The target is an RNA polymerase sigma factor 70 region 4 type 2 domain-containing protein.

Target sequence: MPLDKKRLKRYRGNKSRLKRIDQKITELCSREVEVVSGKVVGSSEDFPYIEVRTSVQMYDPEENDNLNKQIRRKEAERLALWKEVHEVEEYIENIPDPEIKEIFELSFVEGKKQQEIAEQLHIDRSYVSKKINSYLKDSHFSQK

Starting minibinder sequence: MTLQQLQKELAQYDIKQRQLIKIRMKLYKNGSSKSAILAIFEIQENNEQQYDKLMEKYKEKKKQ

The two are predicted to dock like this:
């Protein structure tokens, strides 16, 4: 999907989504089935120091398999979203004109409104919008 | 392989996978390179393939 103004506007929301997906993955990983008849808990903080002790009959591979599939699905979502976010970051980083780069950073990374950007940079609000639209058009990104 | 041996192997793969997840999340937080993150993901995918093979053997053995 080509980079356009909508993808740029979603960047901050997508960064927040990445955090929520990470929280979900952490929560799913914390749902460990205990791997002992005696109380050894594999919360898995210290690889390779986790002991699988005297009885593996407490470990139910099939229940854990369902959990692993949920984790795999969330990790695939995370990777796809991270690639989208990373593309926006690289696009802005590679803007050669420092004035235009600063406008894009303030608008899409910091989420400032056009009036705030205009005040900070001492320019007209309409100039901010004009520069964003003009740069996107000049870089030959596809329309919708 | 016995059922107990398969259970041990499966548990070891789960532990390894969760450690790889933690490492990858630290790399994200530290702003590590795209290639470093993808390399960890490849190791995770290889681990998943081995896990799936062991899981199939476990299901077959359990039915005997």
């Amino acid at each position: 999907m080509p980079l356009d103004k909508k993808r740029l506007k979603r960047y901050r929301g997508n960064k927040s989504r990445l955090k929520r997906i990470d929280q979900k993955i952490t929560e799913l990983c914390s749902r460990e089935v205990e791997v002992v008849s005696g109380k050894v808990v594999g919360s898995s903080e210290d690889f390779p120091y986790i002991e699988v002790r005297t009885s593996v009959q407490m470990y139910d591979p099939e229940e854990n398999d369902n959990l692993n599939k949920q984790i795999r699905r969330k990790e695939a979502e995370r990777l796809a979203l991270w690639k989208e976010v990373h593309e926006v970051e690289e696009y802005i980083e590679n803007i050669p004109d420092p004035e235009i780069k600063e406008i894009f950073e303030l608008s899409f990374v910091e989420g400032k409104k056009q009036q705030e950007i205009a005040e900070q940079l001492h320019i007209d609000r309409s100039y901010v919008s004009k520069k964003i639209n003009s740069y996107l058009k000049d870089s030959h990104f596809s329309q919708k | 392989m016995t059922l107990q041996q398969l259970q041990k192997e499966l548990a070891q793969y789960d532990i390894k996978q969760r450690q790889l997840i933690k490492i990858r999340m630290k790399l994200y937080k530290n702003g590590s390179s795209k290639s470093a993150i993808l390399a960890i993901f490849e190791i995770q995918e290889n681990n998943e393939q081995q896990y799936d093979k062991l899981m199939e053997k476990y299901k077959e053995k359990k039915k005997q």

All structures and binding outcomes here are computed predictions, not measurements.

## Mutant 1: R18D, Y58Q, K62R

Binder R18 pairs with target E32 and touches C29 and N64, while binder Y58 and K62 share target E62. The predicted verdict is a severely impaired binder, with no reliable bound arrangement. Placing aspartate near target E32 is a plausible cause, though no mutation is isolated.

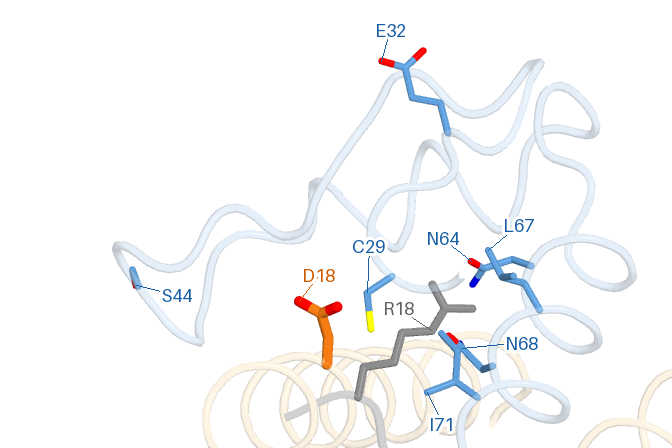
R18D near target C29, E32 and N64, with the old side chain gray, the new one orange and target residues blue. The close-ups each come from a single predicted structure, whose polar contacts are dashed; the text counts only contacts that most of the models share.

## Mutant 2: M25P, I37V, E48I

Binder M25 touches target D22 and I25, I37 meets target W82, and E48 pairs with target R72. The mutations neither help nor hurt predicted binding. P25 loses its contacts, but V37 and I48 keep their partners, suggesting that position 48 can do without a salt bridge.

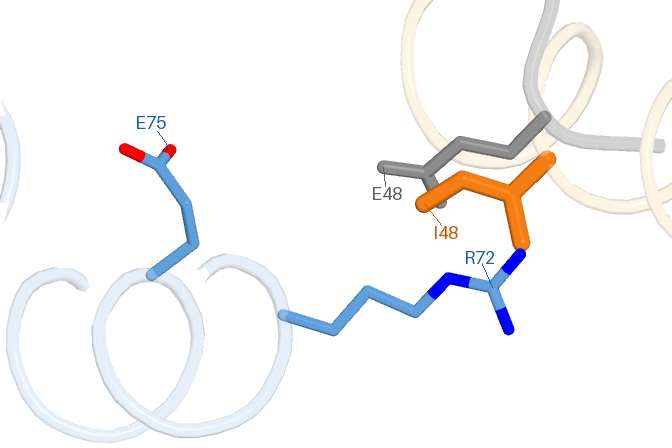
E48I beside target R72 and E75.

## Mutant 3: D14N, Q19E, E48H

Binder D14 hydrogen-bonds to target Y59, N64 and N68, Q19 has no stable partner, and E48 pairs with target R72. Per the model, this mutant probably enhances recognition, and it becomes the parent sequence. N14 keeps the bonds to N64 and N68, E19 stays free, and H48 rests against R72. Removing a negative charge near target E32 may contribute.

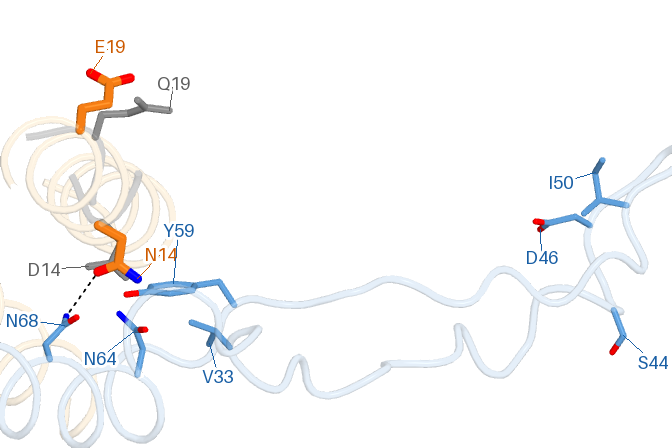
D14N and Q19E, with target Y59, N64 and N68.

## Mutant 4: K34Y, F41M

Binder K34 lies against target W82 and H86, and F41 against target L79. By the model's reckoning, the mutant binds about as well as the parent sequence, which is kept. Y34 retains W82 and M41 retains L79, and this hydrophobic contact may suffice.

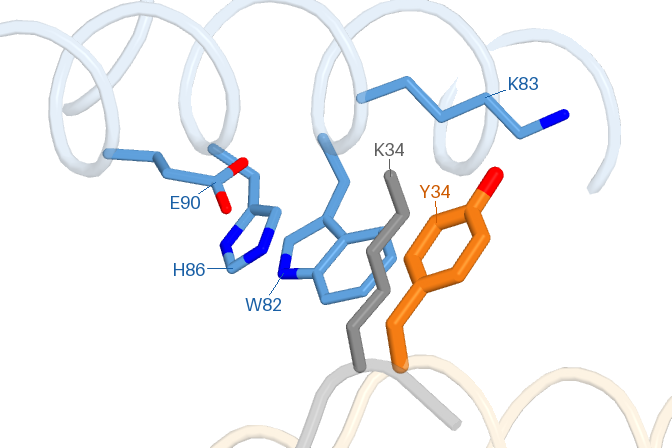
K34Y near target W82 and H86.

## Mutant 5: A11T, M55I

Binder A11 grazes target Y59, and M55 covers target P61, E62 and D65. The computed effect is inconsequential, and neither mutation is retained. T11 remains marginal, while I55 gives up E62 but seems to cover the rest adequately.

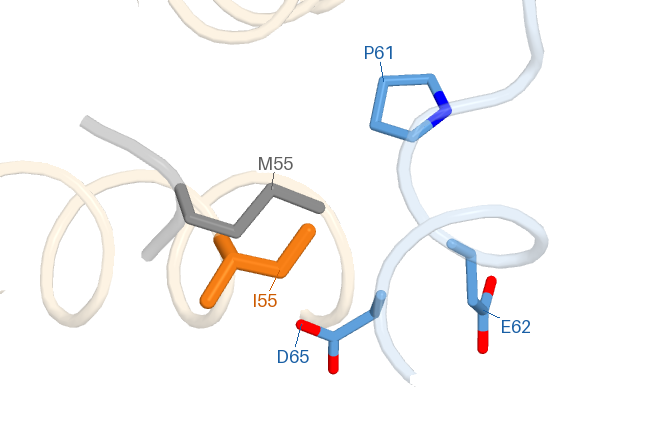
M55I beside target P61, E62 and D65.

## Mutant 6: R24N, F41M

Binder R24 forms a salt bridge with target E75, and F41 touches target L79. The prediction is an equivalent binder, so the parent sequence stands. M41 keeps L79 and N24 loses the bridge, which appears dispensable in this background.

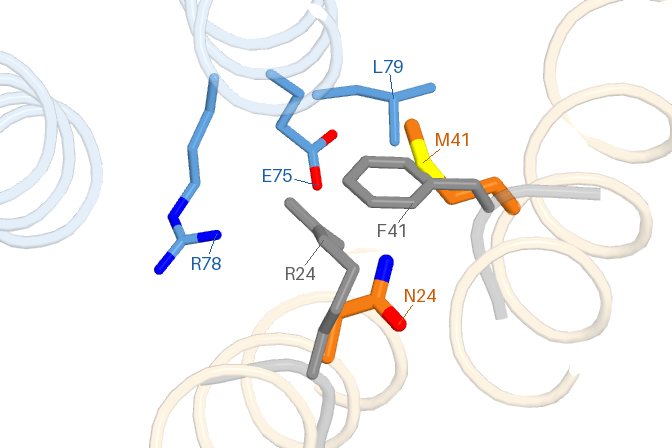
F41M and R24N near target E75, R78 and L79.

## Mutant 7: N14Q, K34Y, D52Y

Binder N14 bonds to target N64 and N68, K34 touches target W82 and H86, and D52 pairs with target R72. These mutations hurt predicted binding and are dropped. The binder shifts, with Q14 bonding to the target Y59 backbone and Y52 meeting target D65. Since mutant 4 tolerates K34Y, the larger side chains at 14 and 52 are likelier causes.

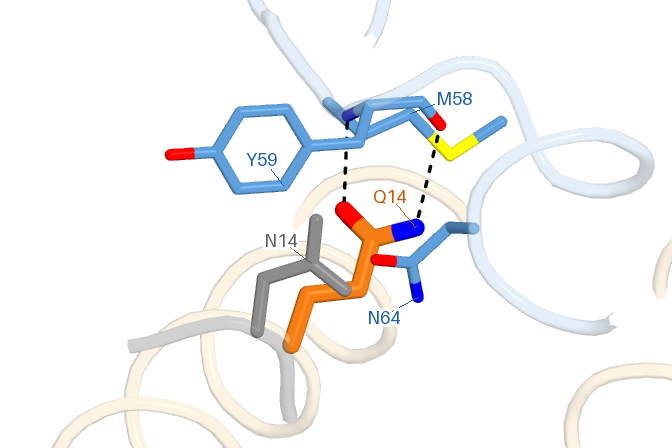
N14Q near target M58, Y59 and N64, with the old binder overlaid on the new pose.

## Mutant 8: Q17A, F41M

Binder Q17 only brushes target E75, while F41 sits on target L79. The model suggests that recognition stays intact, and the parent sequence is unchanged. M41 again holds L79 and A17 has no lasting contact, implying that the glutamine adds little.

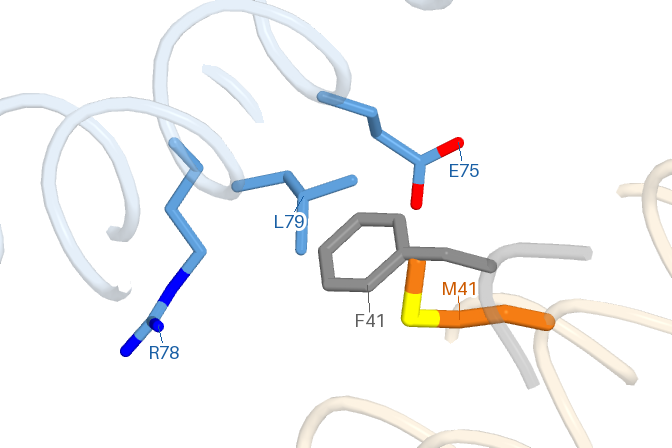
F41M beside target E75, R78 and L79.

## Mutant 9: L38I, Y51I

Binder L38 skims target L79, W82 and K83, and Y51 hydrogen-bonds to target D65 and N68. The mutant is modelled as a weaker binder than the parent sequence and is set aside. The binder moves, I38 disengages and I51 hardly reaches D65. Losing the tyrosine's hydrogen bonds is the likely cost.

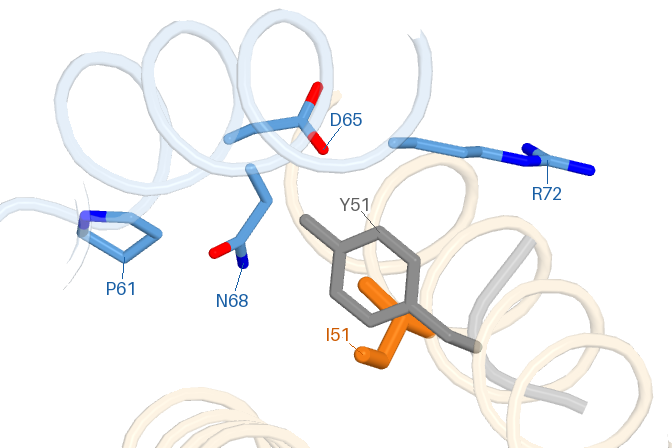
Y51I near target D65 and N68.

## Mutant 10: L38W, F41M

Binder L38 and F41 both border target L79, the leucine only loosely. The computed verdict is neutral, and neither mutation is kept. W38 and M41 both contact L79, but binder Y28 and I37 lose target W82, perhaps cancelling any gain.

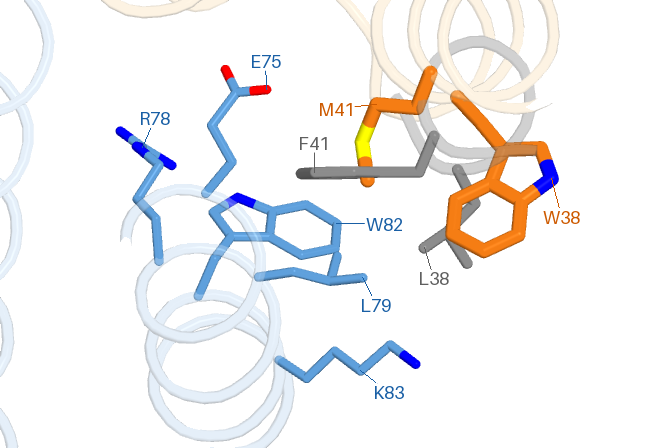
L38W and F41M near target L79 and W82.

## Mutant 11: I37V, Y58W

Binder I37 touches target W82, and Y58 lies over target P61 and E62. The predicted result is an equivalent binder, leaving the parent sequence in place. V37 keeps W82 and W58 keeps P61, apparently preserving the useful packing.

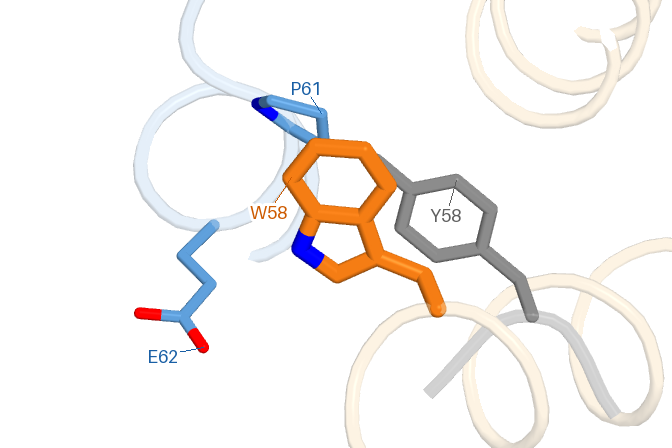
Y58W beside target P61 and E62.

## Mutant 12: D52E, K62Y

Binder D52 and K62 form salt bridges with target R72 and E62, respectively. The pair neither helps nor hurts modelled binding and is not adopted. Both bridges vanish, but binder E45 and H48 form new bonds to R72, which may compensate.

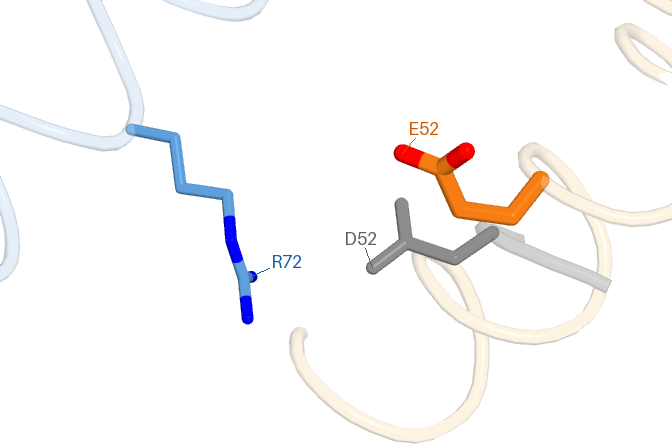
D52E near target R72.

## Mutant 13: Q17K, K59R

Binder Q17 and K59 make only glancing contact with target E75 and E62, respectively. Per the model, recognition probably improves, and this becomes the parent sequence. K17 pairs with target E32, bonds to N68 and touches I71, while R59 bridges target E62 and D65. Binder R24 also gains target D22. Matching these acidic patches with positive charge likely helps, though the credit cannot be divided.

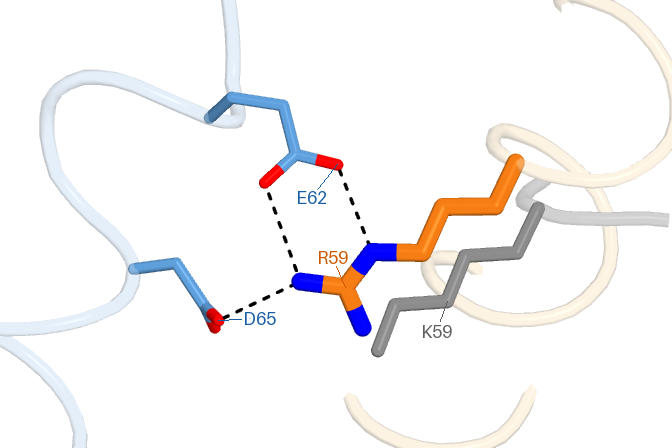
K59R beside target E62 and D65.

## Mutant 14: A11R, N14D, E45D

Binder A11 touches target Y59, N14 bonds to target Y59 and N68, and E45 pairs with target R72. By the model's reckoning, this is a far weaker binder than the parent sequence, which stays. R11 keeps Y59, but the shorter D45 loses R72, and D14, though still hydrogen-bonded, sits near target E32. Repulsion there would agree with mutant 3.

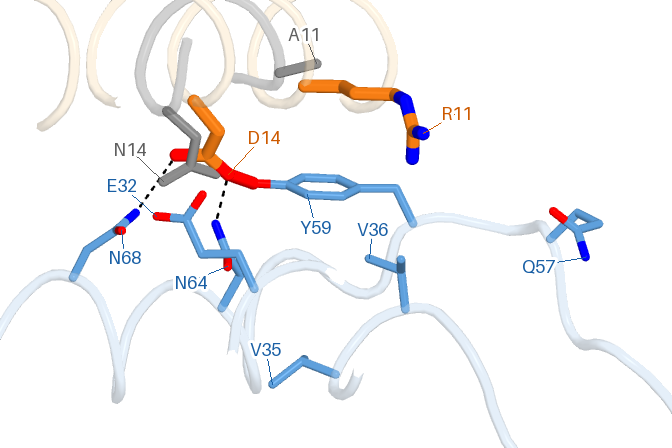
N14D and A11R near target E32, Y59, N64 and N68.

## Mutant 15: H48F, K62Y

Binder H48 rests on target R72, and K62 now has no stable partner. The computed verdict is beneficial, making this the parent sequence. F48 stays on R72, Y62 is free, and binder Q7 and K8 engage the target strand at M58 and Q57. With K62Y also present in neutral mutant 12, the phenyl ring lying against arginine is the likelier contributor.

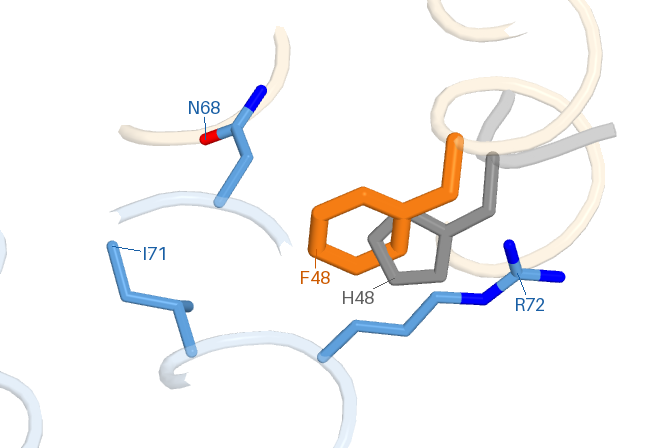
H48F beside target N68, I71 and R72.

## Mutant 16: N14S, M55Y

Binder N14 now bonds to target E32, E34, N64 and N68, and M55 covers target P61, E62 and D65. The prediction is an equivalent binder, which is not carried forward. Y55 keeps the same partners, while S14 loses the whole network. New packing by binder L10 and F48 may offset that loss.

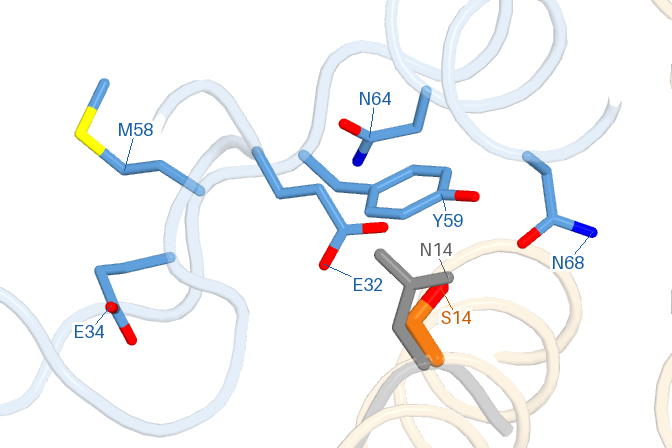
N14S near target E32, E34, N64 and N68.

## Mutant 17: Q44H, D52P

Binder Q44 hydrogen-bonds to target E75, and D52 pairs with target R72. The mutations badly hurt predicted binding and are discarded. No dependable pose emerges, so contacts offer no explanation, but proline may disrupt the binder's second helix.

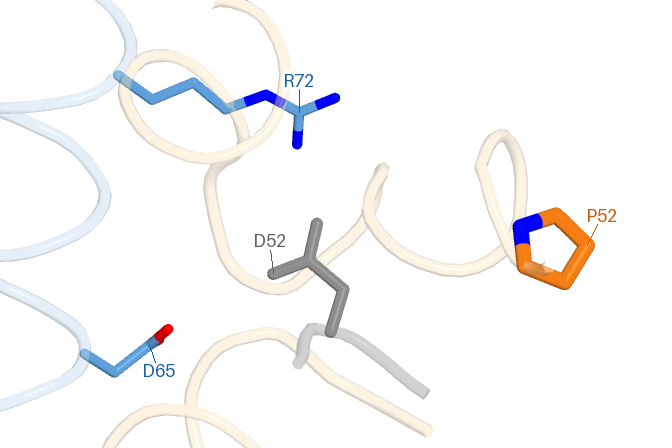
D52P overlaid on the earlier design's pose, near target D65 and R72.

## Mutant 18: L10F, I37P

Binder L10 nestles against target M58 and P61, and I37 against target W82. The model indicates greatly impaired recognition, so the parent sequence is kept. P37 still touches W82, but F10 loses M58, and binder Q7 and K8 release the target strand. Bulk at 10 or helix distortion at 37 could be responsible.

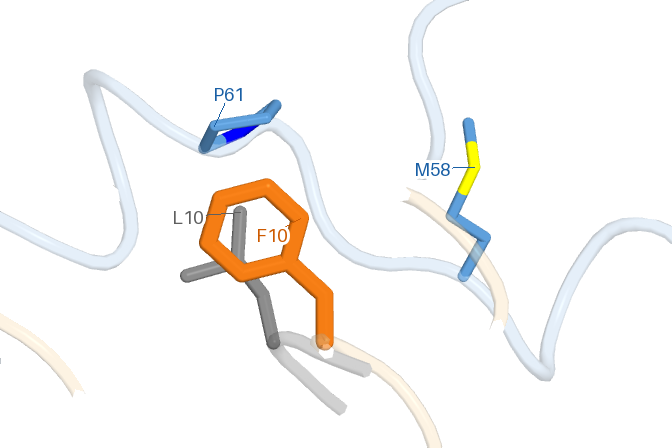
L10F beside target M58 and P61.

## Mutant 19: R24H, Y28F

Binder R24 bridges target D22 and E75, and Y28 lies on target R78 and W82. The mutant is expected to bind more weakly than the parent sequence and is dropped. F28 keeps both partners, whereas H24 loses both bridges. Arginine may matter more here than in mutant 6 because it now also reaches D22.

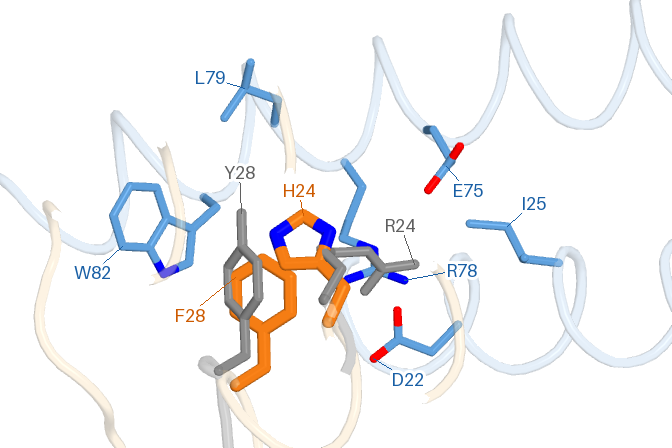
R24H and Y28F near target D22, E75, R78 and W82.

## The resulting design

The best design is mutant 15, predicted to bind far better than the start. It carries D14N, Q17K, Q19E, E48F, K59R and K62Y.

Final sequence: MTLQQLQKELAQYNIKKRELIKIRMKLYKNGSSKSAILAIFEIQENNFQQYDKLMEKYREKYKQ

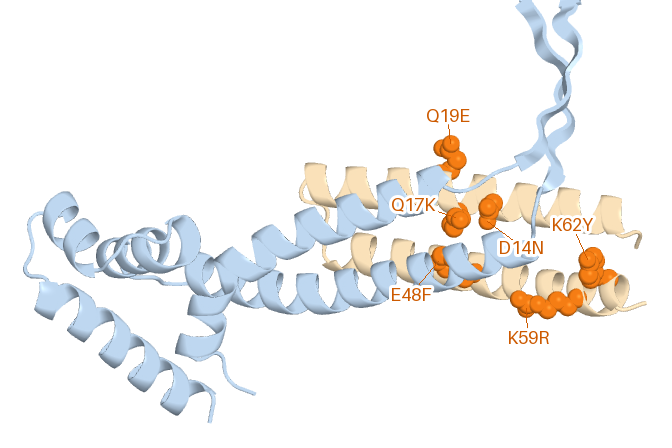
The final complex, with the target pale blue, the binder pale orange and mutated side chains as orange spheres.

## What the target wants

The predictions favor positive binder side chains facing the target's acidic patches: K17 and R18 at target E32, R24 at target D22 and E75, and R59 at target E62 and D65. They also favor a small, neutral polar residue at binder position 14, phenylalanine at 48 against target R72, and a hydrogen-bonding tyrosine at 51. Hydrophobic packing by binder positions 37, 41, 55 and 58 tolerates some substitution.

The predictions argue against acids at binder positions 14 and 18, aromatic bulk at 10 and 52, and proline at 37 or 52, although proline is tolerated at 25. Each of these preferences is inferred from mutations made in combination.